Researcher: The target is the energy transducer TonB from Cytophagales: MHVEVMPEFAGGINALRQYMQRNLRYPKQALTNAVSGKVFVSFTVQADGSISDVQVMKGLGYGTDEEATRVVSSMPAWTPGRQNSRPVAVRYTLPITFQYQ

The starting binder is a nanobody, numbered sequentially along its chain: QVQLVESGGGLVQAGGSLRLSCAVSGRTFSDYSMGWFRQAPGKEREFVATISASGSGMLYADSVKGRFTISRDTAKNMVFLQMNSLKIEDTALYYCAVVSPGRSGYYNTPENYDYWGQGTQVTVSS

Modelled complex:
């Protein structure tokens, strides 16, 4: 669902990137198999900013799906989406990048 | 030789429950994500649910969310679909499928799945 104001990670895109840099772990199985790409995780940002109903839409396997789920589920509360000046629950999809260096 | 064999289908009244099973033989699929699709007559194959290799990550189609639960037993190389609160529109041939790790594609897209079973029929009557 698209609303007037979409939810965002507190502090915006730069804060989100720093969160990922600090918290995303490269699974051992993914490293061993040189797996790179994006895992797409869908979740609901509730009206209070809490994260619920985390699902992997597109994954790479080798532990990356589980790690992406862990990282999203551990996020601090987001700034909620708004419709008619009220916070509302919004379904959001976030790509999480695993880049084999 | 890889085979996926679904079982547990049948005739059930609306509001009832069924549990589907899929046994995978020929190799171990501990690193594979596994899923269920369904196809009603005259319709395209539709995504139902997928479970990650570890068993901790699940994706459900909106139409079944809250009513169906996917699970797996990695030691027995099996995947299950618990179907509760069945509706007439759940009538379809249900397929088990697996996707190779490292494959890039959406789990709700049939083309992303490497191996398929023959299907088990679920018929929901009023």
């Amino acid at each position: 669902m698209h609303v007037e104001v979409m939810p965002e990670f507190a502090g915006g895109i730069n804060a989100l990137r720093q969160y990922m840099q600090r918290n995303l772990r490269y699974p051992k199985q993914a490293l061993t198999n040189a797996v790179s790409g994006k895992v797409f995780v869908s979740f609901t940002v509730q009206a209070d900013g809490s994260i619920s109903d985390v699902q992997v839409m597109k994954g790479l396997g080798y532990g990356t799906d589980e790690e992406a789920t862990r990282v999203v589920s551990s996020m601090p509360a987001w700034t909620p989406g708004r419709q008619n000046s009220r916070p509302v629950a919004v379904r959001y999809t976030l790509p999480i990048t695993f880049q084999y260096q | 030789q890889v085979q996926l064999v679904e079982s547990g289908g049948g005739l059930v009244q609306a509001g009832g429950s069924l549990r589907l099973s899929c046994a995978v033989s020929g190799r171990t699929f501990s690193d594979y994500s596994m899923g269920w699709f369904r196809q009603a007559p005259g319709k395209e194959r539709e995504f139902v649910a997928t479970i990650s290799a570890s068993g901790s990550g699940m994706l459900y189609a909106d139409s079944v969310k809250g009513r169906f639960t996917i699970s797996r037993d990695t030691a027995k190389n099996m995947v299950f679909l618990q179907m509760n609160s069945l509706k007439i529109e759940d009538t379809a041939l249900y397929y088990c499928a697996v996707v190779s790790p490292g494959r890039s594609g959406y789990y709700n897209t049939p083309e992303n799945y490497d191996y398929w079973g023959q299907g088990t029929q679920v018929t929901v009557s009023s």

Where is the site?

Modeller: It centres on the target's strand from Gln55 to Lys58, the following loop from Gly59 to Tyr62, and a helix bearing Asp65, Glu66 and Thr69. All structures and outcomes here are computed by a structural model, so they are plausible but untested by experiment.

Researcher: What do the binder edits Ser56→Gln in CDR2 and Gly105→Arg in CDR3 do together?

Modeller: Predicted binding is much stronger. The starting design has no reliable placement on the target, whereas this variant docks with a backbone-to-backbone hydrogen bond from Arg105 to the target's Gly59. Gln56 makes no consistent contact. Replacing a flexible glycine may steady CDR3, but neither edit can be credited separately. This becomes the parent sequence, against which variants are compared.

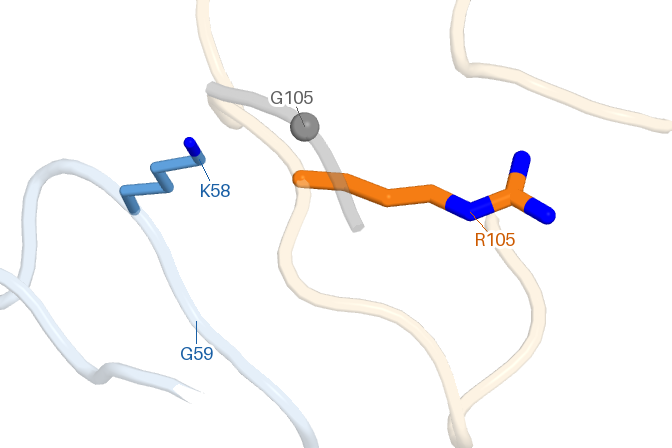
Gly105→Arg near the target's Lys58 and Gly59, with the old side chain gray, the new one orange and target residues blue. The close-ups each come from a single predicted structure, whose polar contacts are dashed; the text goes by what most predictions agree on, which may be fewer bonds.

Researcher: What about Asp31→Glu in CDR1?

Modeller: It is predicted to be harmless, with no real gain, so the parent sequence stays. Asp31 hydrogen-bonds to the target's Gln29 and rests against Tyr62. The longer glutamate keeps only the Tyr62 contact, suggesting that the hydrogen bond is dispensable.

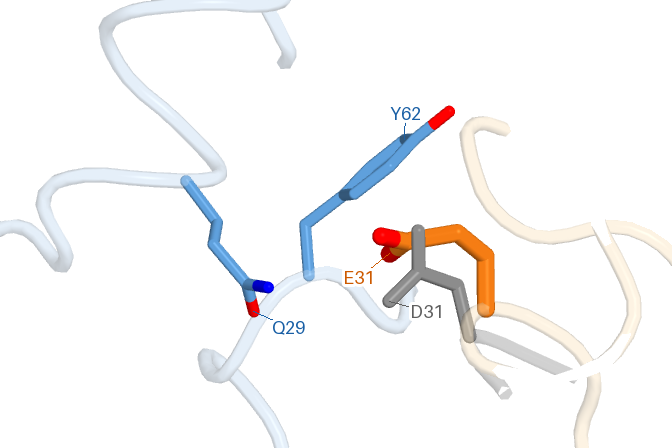
Asp31→Glu beside the target's Gln29 and Tyr62.

Researcher: And Ser104→Val with Arg105→Ser, both in CDR3?

Modeller: The pair is predicted to be very damaging and is dropped. In the parent sequence, Ser104 hydrogen-bonds to the backbone of the target's Lys38, and Arg105 pairs with Gly59. The variant has no dependable docking arrangement. Valine lacks serine's hydroxyl, though either edit could be responsible.

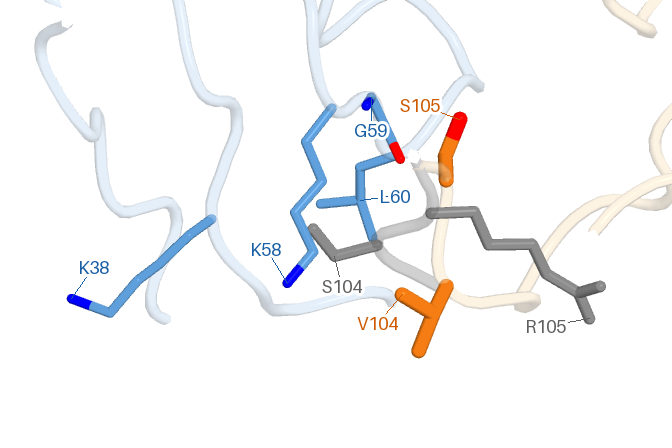
Ser104→Val and Arg105→Ser, overlaid on the parent complex near the target's Lys38, Lys58, Gly59 and Leu60.

Researcher: How does Tyr107→Trp in CDR3 fare?

Modeller: It underperforms badly in silico. Tyr107 lies against the target's Val56, Gly59 and Asp65, hydrogen-bonds to Asp65, and pairs its backbone with that of Met57. With tryptophan, the model cannot place the binder reliably. The larger ring, lacking a hydroxyl, probably fits this spot poorly, and tyrosine stays.

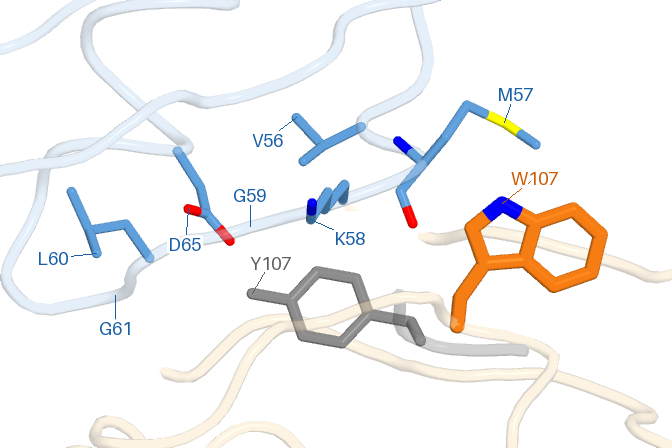
Tyr107→Trp, overlaid on the parent complex near the target's Val56, Met57, Gly59 and Asp65.

Researcher: What happens with Pro101→Met, also in CDR3?

Modeller: It is predicted to destabilize the complex greatly and is discarded. Pro101 sits against the target's Gly61 and Tyr62, while the methionine variant finds no settled position. Proline's ring may both fit that surface and restrain CDR3 in a way a flexible side chain cannot.

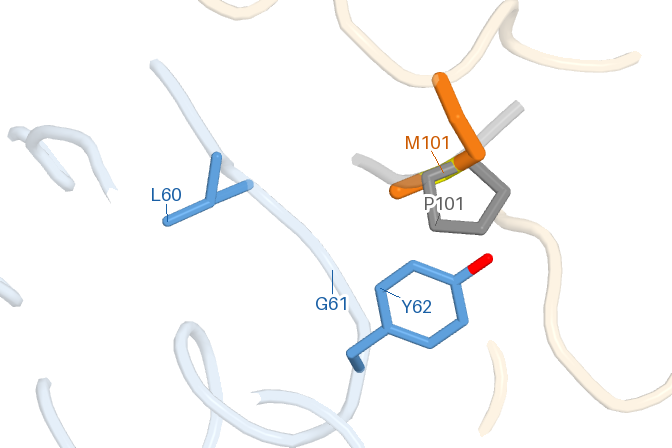
Pro101→Met, overlaid on the parent complex near the target's Leu60, Gly61 and Tyr62.

Researcher: What about Ser52→Arg in CDR2 with Arg103→Leu in CDR3?

Modeller: Predicted binding is far weaker, so neither is kept. Ser52 hydrogen-bonds to the target's Glu66, while Arg103 only grazes Gly59 and Leu60. After the edits, the docking is uncertain. Arginine complements glutamate in charge but may be too long here, although the two effects cannot be separated.

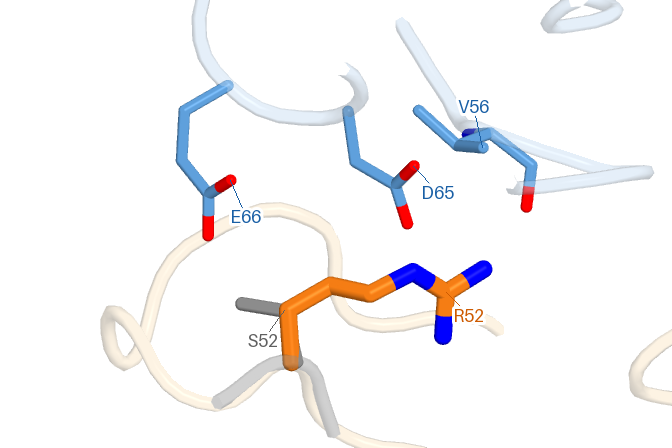
Ser52→Arg, overlaid on the parent complex near the target's Val56, Asp65 and Glu66.

Researcher: And Ala53→Lys in CDR2 together with Tyr107→Lys?

Modeller: This variant is predicted to be very harmful and is set aside. The binder's Ala53 only brushes the target's Glu66, whereas Tyr107 spans the strand and helix. No convincing complex emerges with the lysines, despite the acidic residues nearby. Losing the tyrosine is a plausible cause, but Lys53 may contribute.

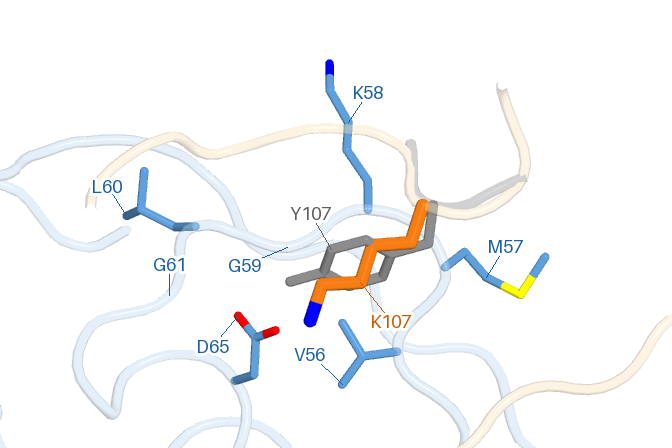
Tyr107→Lys, overlaid on the parent complex near the target's Val56, Met57, Gly59 and Asp65.

Researcher: What does Tyr107→Asn do alone?

Modeller: It underperforms by a wide margin in silico, again without a reliable placement. Asparagine can form hydrogen bonds, but is probably too short to cover the target's Val56 and Gly59 while reaching Asp65. Taken with tryptophan, this suggests a need for tyrosine's particular shape and hydroxyl, so Tyr107 remains.

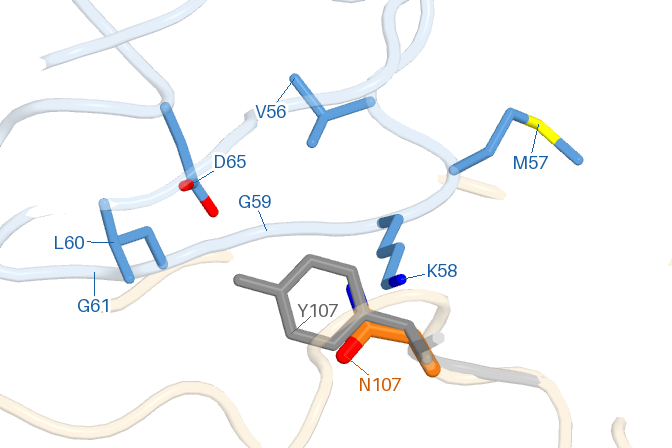
Tyr107→Asn, overlaid on the parent complex near the target's Val56, Met57, Gly59 and Asp65.

Researcher: How about Arg103→Lys?

Modeller: The edit is predicted to be tolerated, but brings no advantage and is not adopted. Both side chains are long and positive, and both merely skim the target's Gly59 and Leu60, so little changes at the interface.

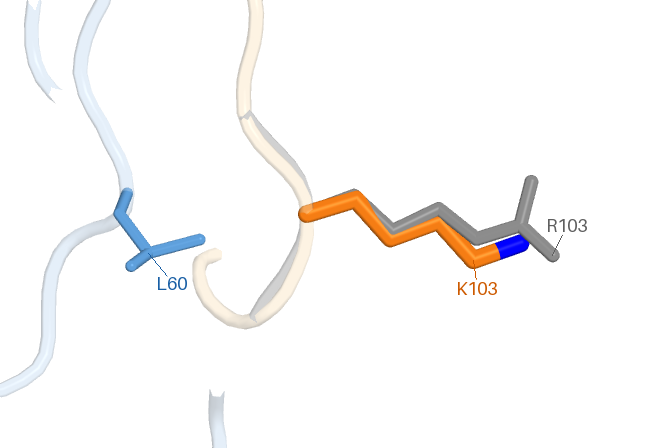
Arg103→Lys beside the target's Leu60.

Researcher: And Ser104→Tyr?

Modeller: It is predicted to be highly damaging. Serine's small hydroxyl reaches the backbone of the target's Lys38, while the tyrosine variant has no trustworthy docking. Tyrosine carries its hydroxyl much farther out, on a ring that may not fit. Ser104 stays.

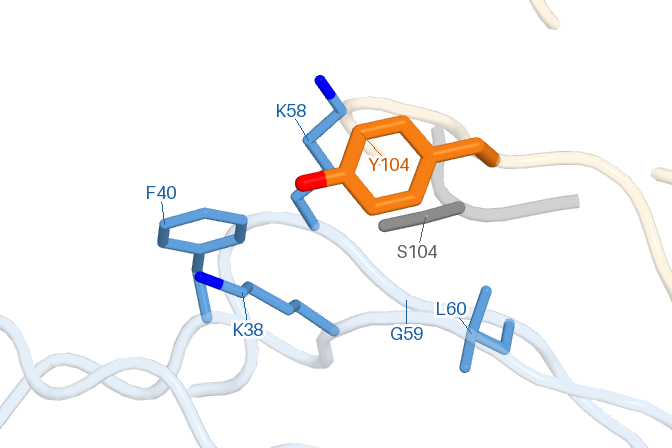
Ser104→Tyr near the target's Lys38, Phe40, Lys58 and Leu60.

Researcher: What does Ser54→Ile in CDR2 do?

Modeller: It outperforms the parent sequence in silico and replaces it. Ser54 touches and hydrogen-bonds to the target's Glu66. Isoleucine keeps the packing, with a hydrogen bond made through the backbone, and the binder's Met58 gains a backbone pairing with the target's Val56. The nonpolar branch may cover glutamate's carbon chain better and help seat CDR2.

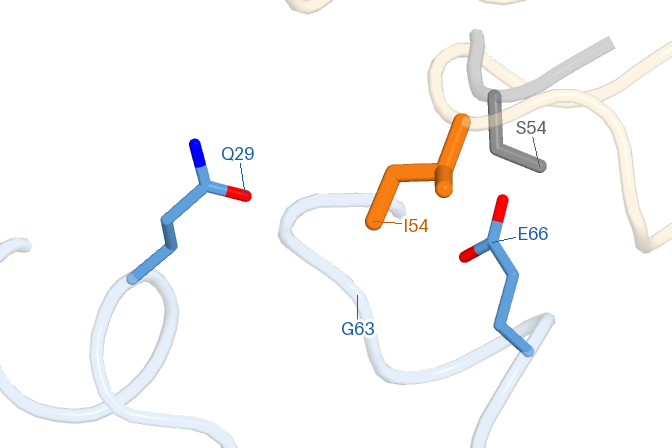
Ser54→Ile near the target's Gln29, Gly63 and Glu66.

Researcher: What about Ser52→Ala?

Modeller: Predicted binding becomes much weaker, and serine is retained. Alanine removes just the hydroxyl that bonds to the target's Glu66, yet the model no longer finds a dependable complex. That small polar group appears to be an anchor.

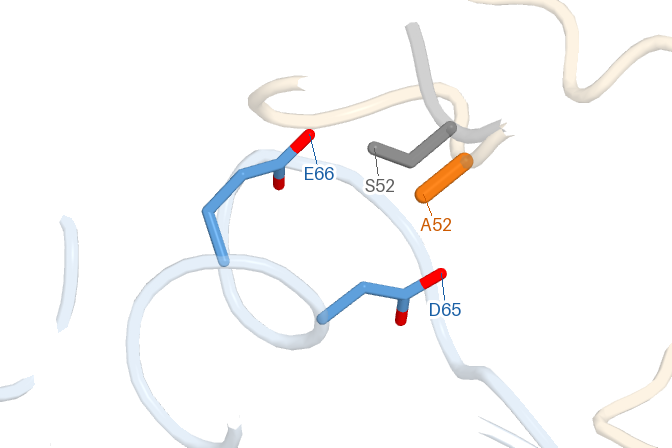
Ser52→Ala, overlaid on the parent complex near the target's Asp65 and Glu66.

Researcher: And Gly102→Tyr in CDR3?

Modeller: This is predicted to be severely harmful and is rejected. Gly102 forms a backbone hydrogen bond with the backbone of the target's Leu60; with tyrosine, the binder's position is unresolved. A bulky side chain may block that close approach or disfavor a bend that glycine allows.

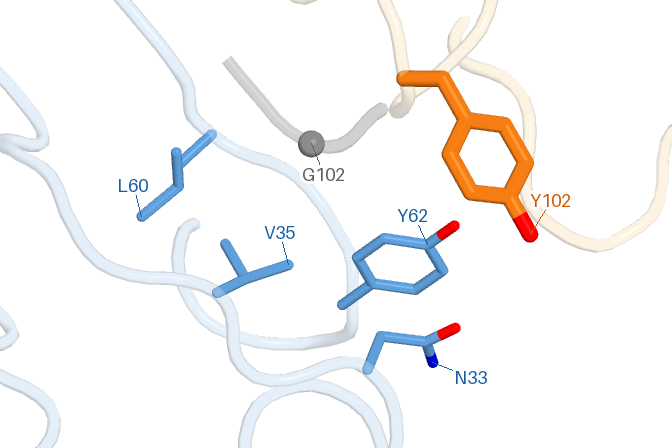
Gly102→Tyr, overlaid on the parent complex near the target's Asn33, Val35, Leu60 and Tyr62.

Researcher: How does Ser52→Asn compare?

Modeller: It underperforms in silico, though less drastically than alanine, and is not kept. Asparagine still hydrogen-bonds to the target's Glu66, so the contacts alone do not explain the loss. The position may need both a hydrogen-bond donor and serine's small size.

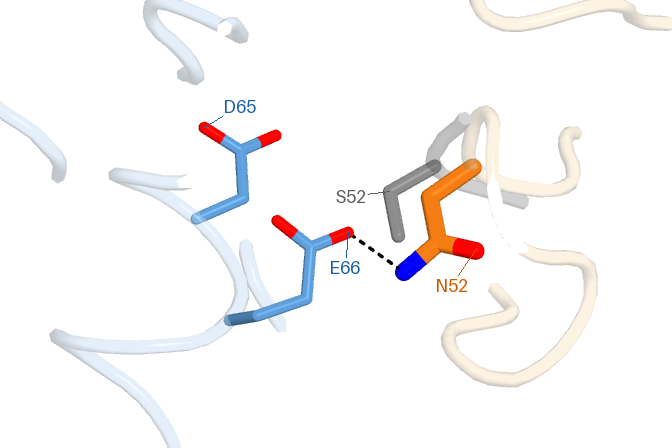
Ser52→Asn beside the target's Asp65 and Glu66.

Researcher: What about Gly102→Leu with Tyr106→Glu in CDR3?

Modeller: Together they are predicted to destabilize the complex substantially, and both are dropped. The parent sequence has Gly102 paired with the target's Leu60 and Tyr106 lying against Lys58; the variant cannot be docked with any certainty. Leucine may crowd the loop, and glutamate trades an aromatic face for a charge, but their shares are unknown.

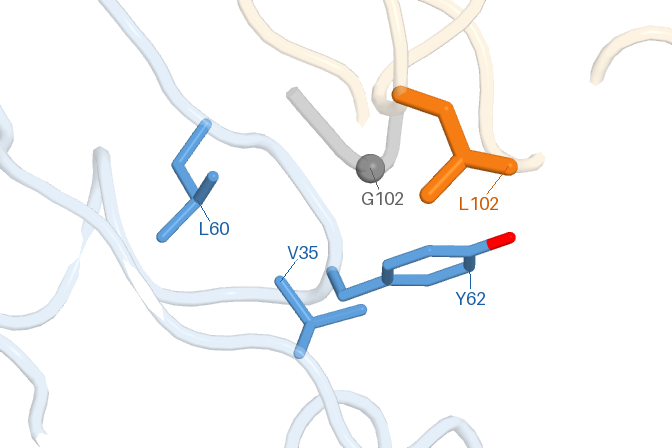
Gly102→Leu, overlaid on the parent complex near the target's Val35, Leu60 and Tyr62.

Researcher: And Ser33→Pro in CDR1?

Modeller: It is predicted to be harmful, so serine stays. Either residue makes only glancing contact with the target's Asp65. The binder's Ser52 gains packing against Asp65, and Ser104 against the target's Leu60, so contacts do not account for the decline. Proline may strain the binder's own backbone.

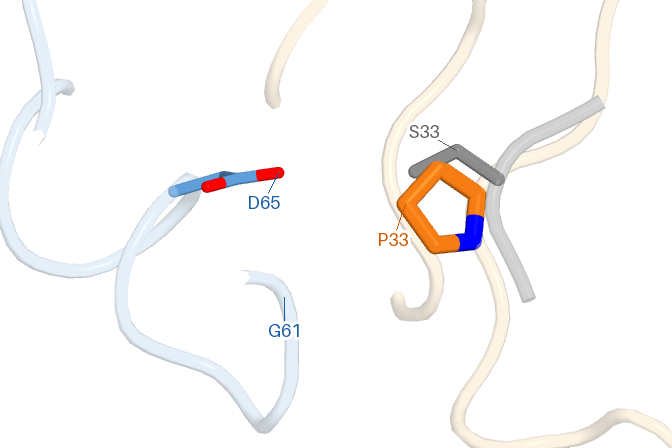
Ser33→Pro near the target's Gly61 and Asp65.

Researcher: What do Met58→Thr in CDR2 and Arg103→Lys do together?

Modeller: Predicted binding is essentially unchanged, and the parent sequence stands. Threonine preserves the backbone pairing with the target's Val56, which needs no particular side-chain group. Lys103, like arginine, stays at the fringe of the target's Gly59 and Leu60.

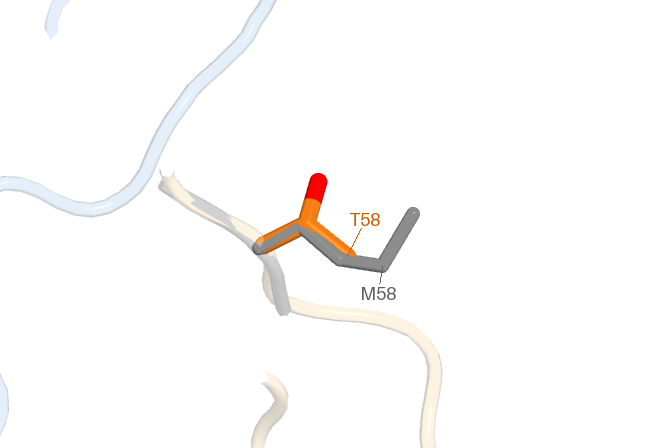
Met58→Thr, with no target residue close enough to be drawn.

Researcher: And Met58→Leu?

Modeller: This edit is predicted to be advantageous and is carried forward. Leucine keeps the backbone pairing and adds packing against the target's Val56 and Asp65, while the binder's Gln56 gains a hydrogen bond to Thr69. Leucine's branched end probably fills the space between strand and helix better than flexible methionine or short threonine.

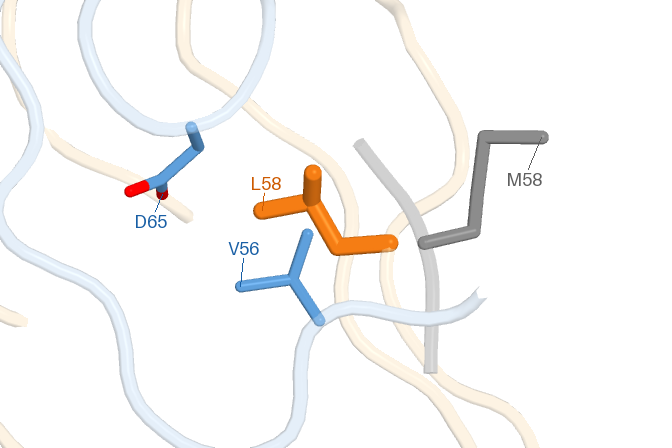
Met58→Leu beside the target's Val56 and Asp65.

Researcher: Which design comes out best overall?

Modeller: The one combining Ser54→Ile, Ser56→Gln, Met58→Leu and Gly105→Arg. It far outperforms the starting design in silico, with a confidently modelled interface.

Its sequence is: QVQLVESGGGLVQAGGSLRLSCAVSGRTFSDYSMGWFRQAPGKEREFVATISAIGQGLLYADSVKGRFTISRDTAKNMVFLQMNSLKIEDTALYYCAVVSPGRSRYYNTPENYDYWGQGTQVTVSS

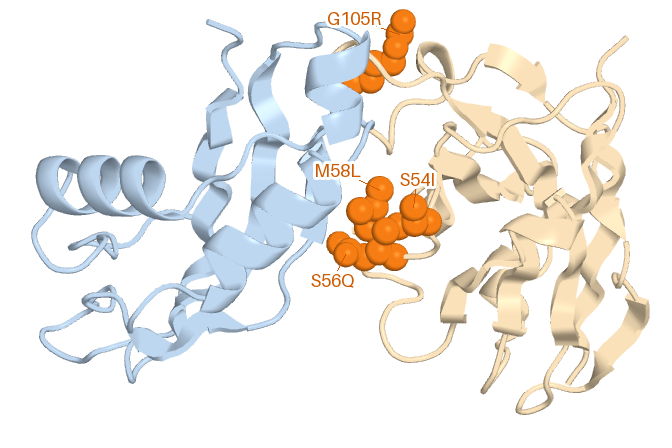
The whole final complex, with the target pale blue, the binder pale orange and side chains that differ from the start as orange spheres.

Researcher: What does this target want from a binder?

Modeller: The predictions favor backbone pairing along its strand and loop: binder Leu58 with target Val56, Tyr107 with Met57, Arg105 with Gly59, and Gly102 with Leu60. Around these bonds, CDR3 does best with rigid proline at 101, glycine at 102, a small hydroxyl at 104 and tyrosine at 107, with Tyr106 resting on the target's Lys58.

Facing the helix, the predictions favor serine at binder position 52 to hydrogen-bond with Glu66, branched nonpolar side chains at 54 and 58, and Gln56 reaching Thr69. The binder's Leu59 and Tyr60 also meet the target's Gln55, and its framework Lys65 forms a salt bridge with the target's Asp53, though close to the like-charged Arg91; no variant tests these contacts.

Binder positions 31 and 103 appear to accept conservative, same-charge edits. The predictions argue against bulk at 102 or 104, proline at 33, replacing Pro101 or Tyr107, and either enlarging Ser52 or removing its hydroxyl.